Q: The target is adenylate kinase from Myxococcota: MDLILFGPPGAGKGTQSKFLVDRLGIPQISTGDMMRAERKSGSALGKKFDEYMTQGLLVPDSLVIELLRNRLVQADAKGGAIFDGYPRTVDQAKALDAMLAEMGRRIEKVIALEVPTEAIVDRISGRRSCEACGQVYHVSYNPPPSTGRCGNCGSDRIVQRDDDREEKVRTRNAVYLENTLPILAHYGDKGIVAKVDGTGAVEDVTRRIESILGK

The starting minibinder is: MERYSPEVLALLEEMRERRRRNPNGRLTSDDYDAFWDGLSEIAKRSGADVSQYASLFFLIDRD

A model of the two together, with the target as the first chain:
């Protein structure tokens, strides 16, 4: 079973991917996972990627497609994969479809988590982070200790990250919606897009996704 | 062959900083999304197609 998972900032897409990996027994495929796997093998392809990065050059699409192919033919990915963070463009979506078809596979479902903009803003702009240890707090739902010190490490550097400011969160959400629409239209024409309510408890969102997949 | 612009280089350095701050030294799903969103804004300001930057995702976990 091959799945694509989309979600706006703050939707918990990465968490849902991890739960689905455990329940379906198929890997999450991300750009980092593909590159780490290729580097571990010591392959000529991995060395080519390293050369482009060292020279400060953009990597040709043909090498990116080759990297994806090498990942998909590995034993753990033969039963399917959960694509998180790929495809990010319509051209990538078409390339993925063609590559899977060569393997006798297809994207069977595209799961699009939906979260209202104001809920995304509330979740992210209320976030506070410990600069020393990375512990996350929320001004409403999980406030920092009244002492002003991190409960995990004792640091007094609990801050709002610049990227968590409301204006930046709204911009990121708008960018997500603009970039994702053409990809969802591509797969919507195939009748495989499922829009999933991404609000509420993590477990409830997981159950909604499982219901769509029919287990 | 096309070299990275100063805006792209700055965004790559931001991703290296996020990796250093993260407990396991790895980028999260949200970090990858933030990278894409930043590249989209760079492309928009320059009138470029963001798809030209798609390959950079395969490089941002590099030490």
């Amino acid at each position: 079973m091959d799945l694509i998972l989309f979600g706006p900032p703050g939707a918990g897409k990465g968490t849902q991917s991890k739960f689905l990996v455990d329940r379906l027994g198929i890997p999450q495929i991300s750009t980092g996972d593909m590159m780490r796997a290729e580097r571990k093998s010591g392959s000529a392809l991995g060395k080519k990627f390293d050369e482009y990065m060292t020279q400060g050059l953009l990597v040709p699409d043909s090498l990116v497609i080759e990297l994806l192919r090498n990942r998909l033919v590995q034993a753990d990915a033969k039963g399917g994969a959960i694509f998180d963070g790929y495809p990010r463009t319509v051209d990538q979506a078409k390339a993925l479809d063609a590559m899977l078809a060569e393997m006798g596979r297809r994207i069977e479902k595209v799961i699009a988590l939906e979260v209202p903009t104001e809920a995304i803003v509330d979740r992210i702009s209320g976030r506070r982070s410990c600069e020393a240890c990375g512990q996350v707090y929320h001004v409403s739902y999980n406030p920092p200790p009244s002492t002003g010190r991190c409960g995990n490490c004792g640091s007094d550097r609990i801050v709002q990250r610049d990227d968590d400011r409301e204006e930046k969160v709204r911009t990121r959400n708008a960018v997500y919606l603009e970039n994702t629409l053409p990809i969802l239209a591509h797969y919507g024409d195939k009748g495989i897009v499922a829009k999933v309510d991404g609000t509420g408890a993590v477990e409830d969102v997981t159950r909604r996704i499982e219901s769509i997949l029919g287990k | 062959m096309e070299r990275y612009s100063p805006e792209v280089l700055a965004l790559l350095e931001e991703m290296r900083e996020r990796r250093r701050r993260n407990p396991n030294g790895r980028l999260t799903s949200d970090d990858y999304d933030a990278f894409w969103d930043g590249l989209s804004e760079i492309a928009k300001r320059s009138g470029a197609d963001v798809s030209q930057y798609a390959s950079l995702f395969f490089l941002i976990d590099r030490d």

A: Every structure and every verdict on binding here is predicted, not measured.

Q: What does D33Y do in the first round?

A: It is predicted to weaken binding. Binder D33, in helix 2, forms salt bridges with the target's K13 and R88. The tyrosine cannot be placed reliably, but losing that charge pairing is a plausible cause.

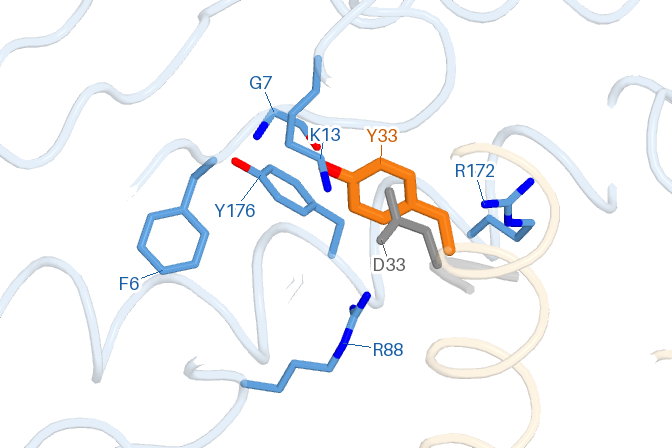
D33Y overlaid on the earlier pose, with the old side chain gray, the new one orange and target residues, including K13 and R88, blue. Throughout, dashed lines are the polar contacts of just the one model drawn; the text goes by what most predictions agree on, which may be fewer bonds.

Q: And L59H, in helix 3?

A: It ranks about the same, so the starting design remains the template. Leucine rests against target M53 and V59, while histidine keeps only M53. A new contact between binder Q52 and target L58 may help compensate.

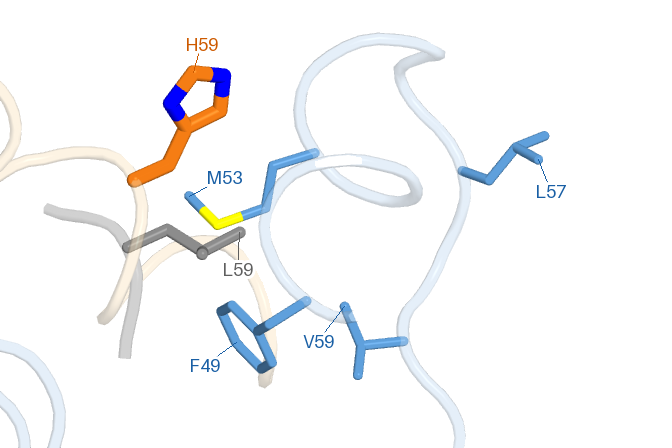
L59H beside target F49, M53 and V59.

Q: How does D37F/R62K fare?

A: The modelled interface holds level, and neither mutation is kept. In helix 2, F37 gives up a salt bridge to target R172 but adds contact with T171. In the binder's tail, K62 preserves arginine's pairing with target D50 and its contact with M53.

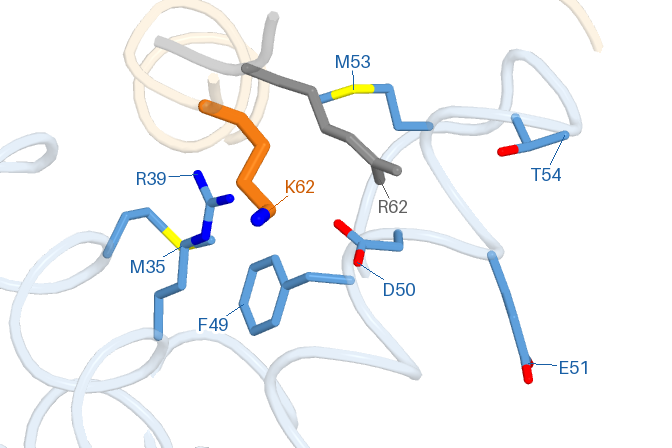
R62K near target R39, D50 and M53.

Q: What about A34E/G38D, both in helix 2?

A: The pair is predicted to strengthen binding, and this design becomes the template. The alanine and glycine hardly engage the target, whereas E34 forms salt bridges with its R127 and R172, and D38 with its K168 and R172. Acids seem to suit this basic patch, though neither mutation can be credited alone.

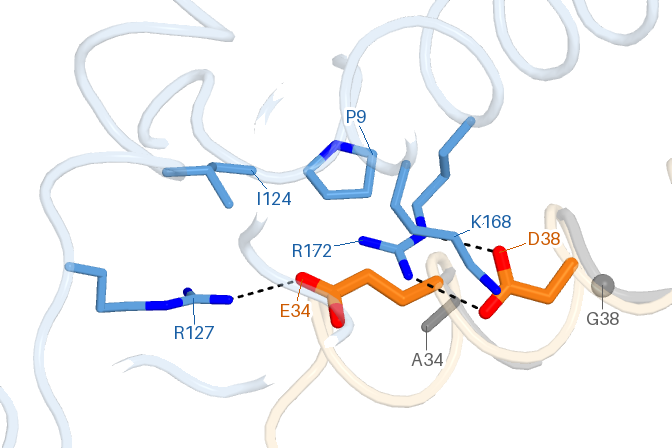
A34E/G38D with target P9, R127, K168 and R172.

Q: What comes of E34L/F58I?

A: It ranks lower and is dropped. L34 still touches target P9 and R172 but cannot form glutamate's salt bridges. In helix 3, I58 leaves target F49 and meets R36 and R39 as the binder shifts. Either mutation could be responsible.

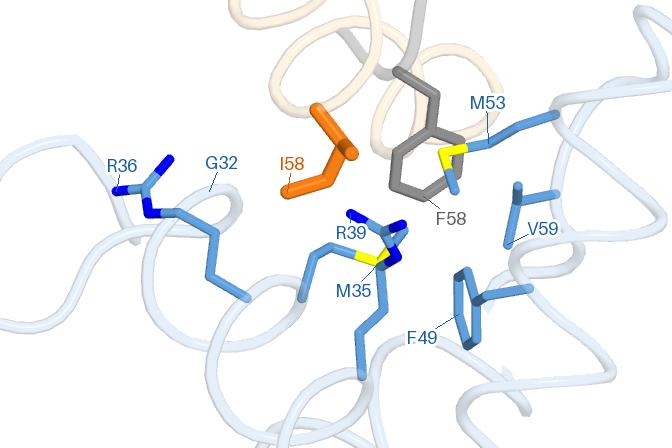
F58I among target M35, R36, R39, F49 and M53.

Q: And F57E, in helix 3?

A: The modelled interface improves greatly, making this the new template. Phenylalanine merely lies against target R88. Glutamate forms a salt bridge with it and a hydrogen bond to target T31, which suggests that this site favors a charge partner over a nonpolar ring.

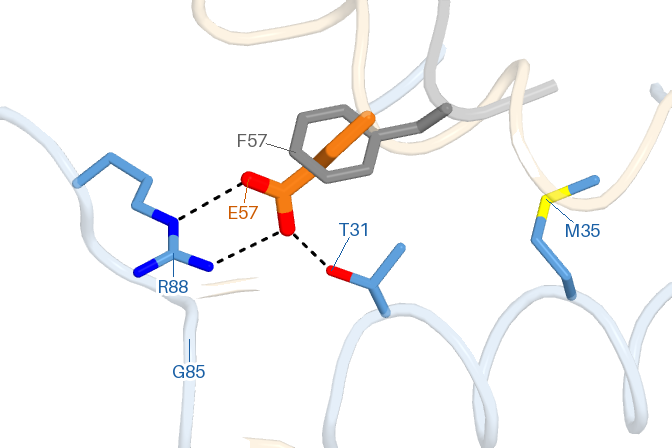
F57E with target T31 and R88.

Q: What happens with E57Y at the same position?

A: It is expected to be a much weaker binder, so E57 stays. Tyrosine can hydrogen-bond to target R88, but it loses the salt bridge and the contacts with T31. A neutral hydroxyl is apparently a poor substitute for the carboxylate.

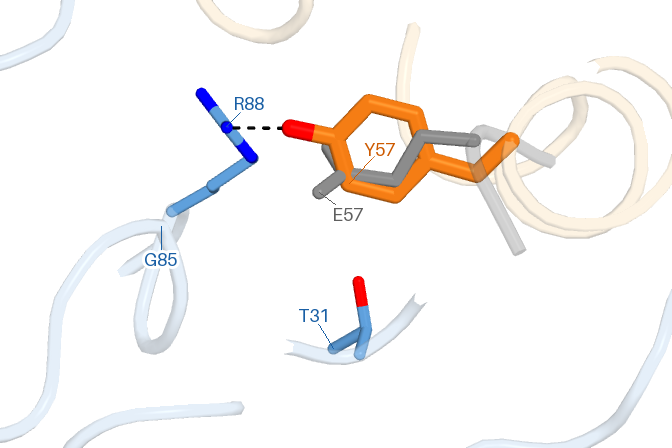
E57Y beside target T31, G85 and R88.

Q: How about D30I, early in helix 2?

A: It ranks far below the template. Binder D30 sits against target P9 and hydrogen-bonds to the backbone of G10. Isoleucine's side chain cannot make that bond, which may be the reason, although its position is too uncertain to interpret.

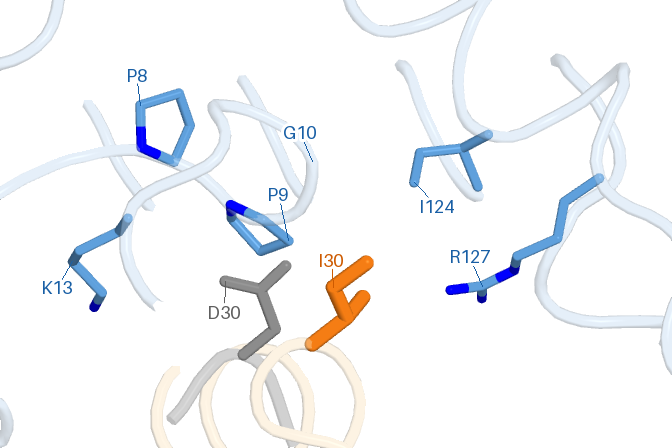
D30I near target P9, G10 and K13.

Q: What does the round with Q52G/L59E show?

A: The modelled interface deteriorates. Glycine all but loses glutamine's contact with target L58. Binder L59 touches target F49, M53 and V59, while glutamate reaches only M53. A charge probably fits this nonpolar patch poorly, but the two effects cannot be separated.

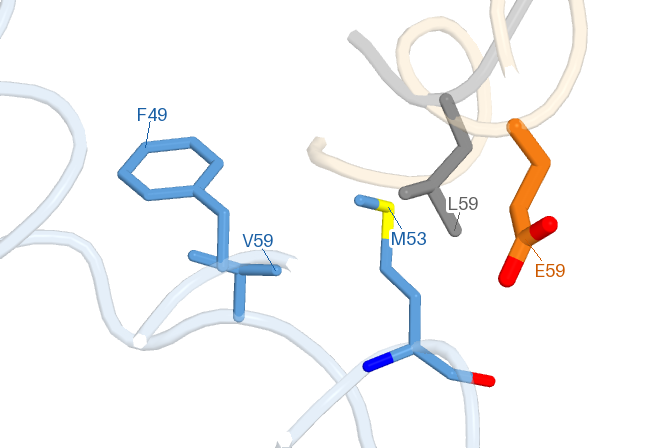
L59E with target F49, M53 and V59.

Q: And F58V?

A: This is expected to be a stronger binder, and it takes over as the template. Valine keeps phenylalanine's contacts with target T31, M35, F49 and V64, while losing M34 and L67. The smaller side chain may fit more comfortably, though the contacts alone do not explain the gain. The earlier isoleucine is no clean comparison, since it comes paired with E34L.

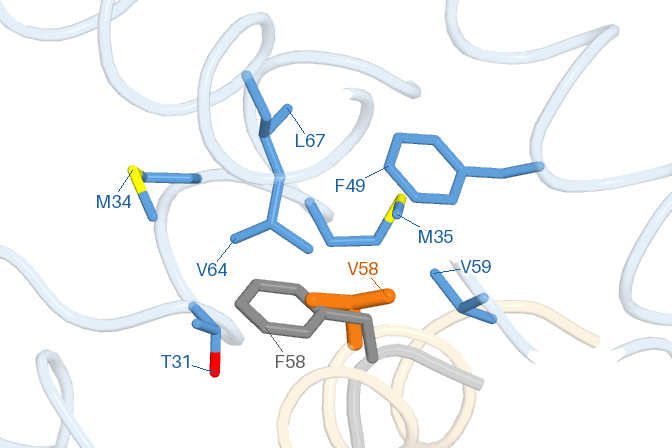
F58V among target T31, M35, F49 and V64.

Q: What is the effect of D61V, at the end of helix 3?

A: It is predicted to weaken binding sharply. Valine still touches target G32 and M35, but the salt bridge to R36 and a backbone hydrogen bond to R39 disappear. Packing alone seems insufficient beside these arginines.

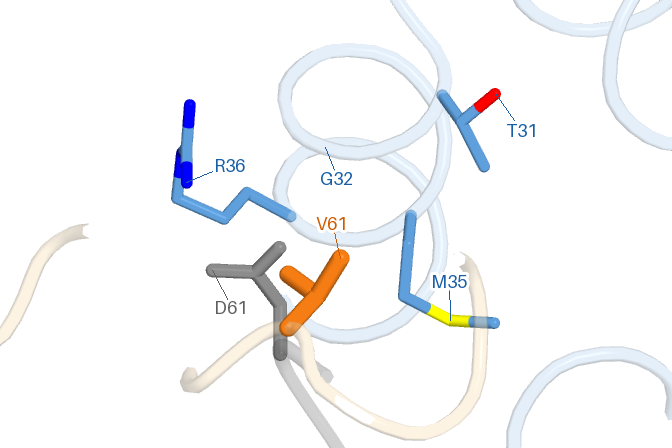
D61V beside target G32, M35 and R36.

Q: Where does D37T rank?

A: Lower than the template. Threonine retains aspartate's contacts with target R172 and V175 and adds Y176. However, the binder shifts, and its R26 leaves target R36, so the cost may lie in the wider rearrangement.

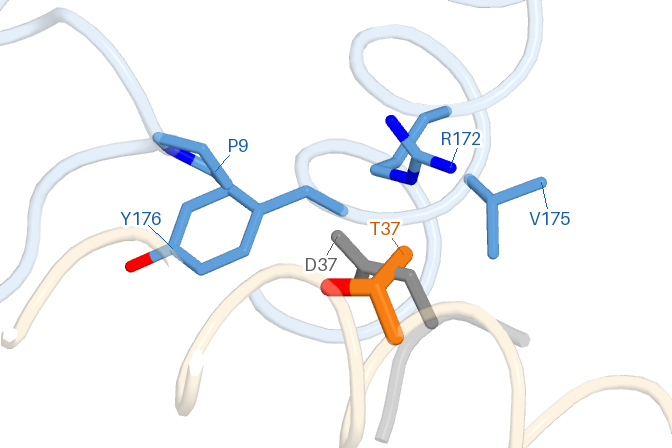
D37T with target R172, V175 and Y176.

Q: And S55H, in helix 3?

A: The modelled interface deteriorates badly. Serine nestles against target V59 and V64 and hydrogen-bonds to the target's D61 and Q92. In a shifted pose, histidine instead meets target M53, L58, V59 and the backbone of L57. The ring is probably too bulky for serine's niche.

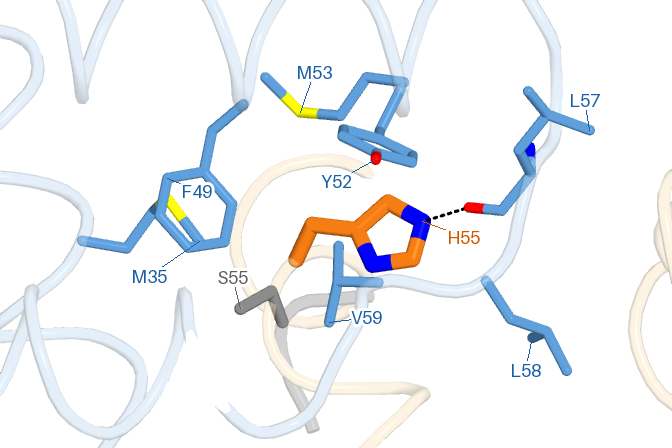
S55H near target M53, L57, L58 and V59, with the old binder overlaid on the new pose.

Q: How does E41H/E57L do?

A: It ranks much lower. In helix 2, H41 makes firmer contact with target T171 than glutamate does. L57 touches target T31 and R88 but has neither the hydrogen bond nor the salt bridge. That loss echoes E57Y, though H41 may also contribute.

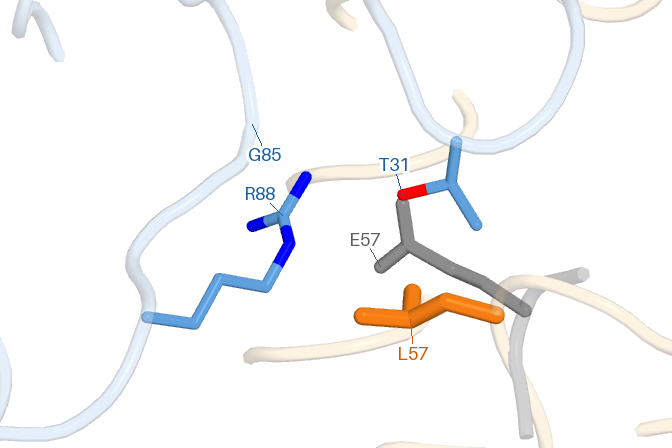
E57L beside target T31, G85 and R88.

Q: What about A54Y/R62V?

A: A weaker binder is expected. In helix 3, Y54 packs against target V64 and Q92, where alanine makes little contact. V62 loses arginine's salt bridges to target E38 and D50 and its hydrogen bond to the G46 backbone. Those losses may outweigh the new packing, but neither mutation is tested alone.

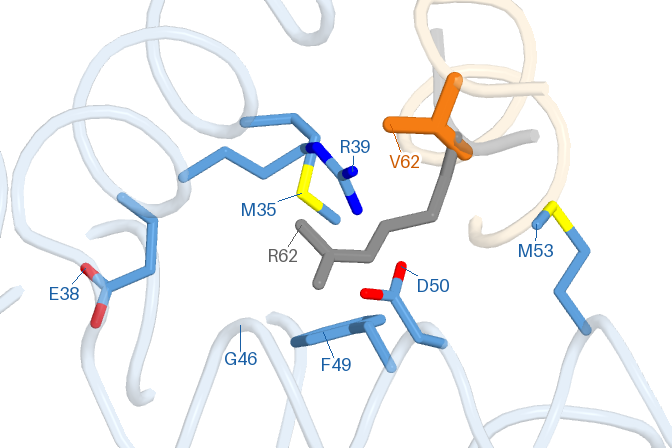
R62V among target E38, G46, D50 and M53.

Q: What does Q52R do?

A: It is predicted to weaken binding considerably. Glutamine leans on target L58, which arginine only grazes. Elsewhere, binder L59 loses target F49, and binder R62 loses its bonds to target E38 and G46, so the disturbance appears to spread along helix 3 into the tail.

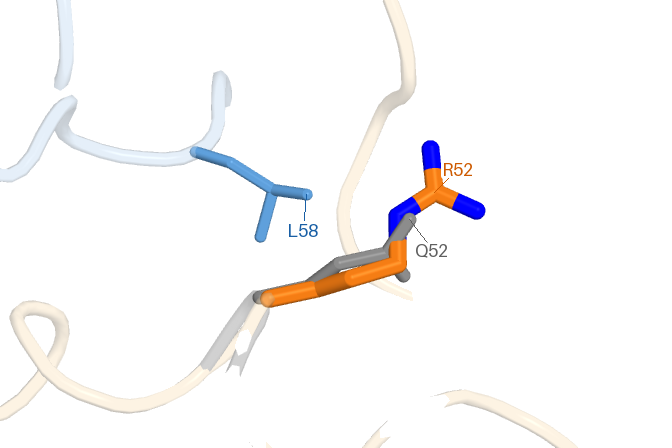
Q52R next to target L58.

Q: And D61Y?

A: The modelled interface deteriorates steeply. Tyrosine keeps the backbone hydrogen bond to target R39, but replaces the salt bridge to R36 with simple packing and leaves G32 and M35. Valine loses the same salt bridge, which points to a need for the negative charge.

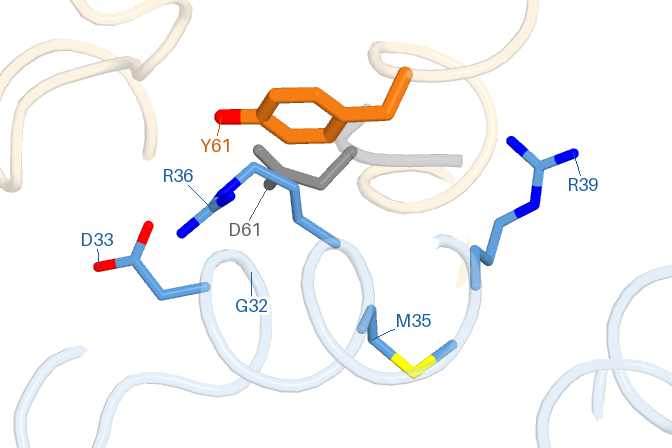
D61Y with target G32, M35, R36 and R39.

Q: Which design comes out best overall?

A: The template carrying A34E/G38D/F57E/F58V, which ranks far above the start and has a confidently predicted interface: MERYSPEVLALLEEMRERRRRNPNGRLTSDDYDEFWDDLSEIAKRSGADVSQYASLEVLIDRD

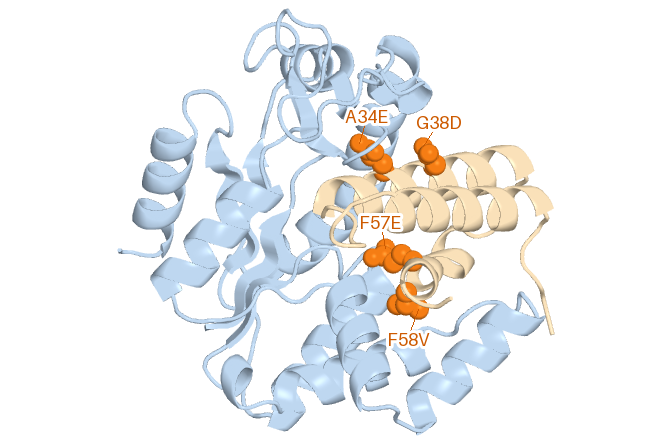
The final complex, with the target pale blue, the binder pale orange and the A34E/G38D/F57E/F58V side chains as orange spheres.

Q: So what does this target want from a binder?

A: The predictions favor acids facing its basic residues. In helix 2, binder D33 pairs with target K13 and R88, while binder E34 and D38, introduced together, engage the patch around target R127, K168 and R172. Binder D30 adds a hydrogen bond to the backbone of target G10. In helix 3, E57 pairs with target R88 and D61 with target R36.

Against the nonpolar surface around target F49, V59 and V64, they favor modest side chains: a small, hydrogen-bonding serine at binder position 55, valine over phenylalanine at 58, and leucine at 59, where histidine is tolerated in the starting design. They also favor keeping Q52 against target L58, and probably a positive residue at 62 facing target D50.

They argue against replacing the acids at binder positions 30, 33, 57 and 61 with nonpolar or aromatic residues, adding bulk at 55, or placing arginine at 52.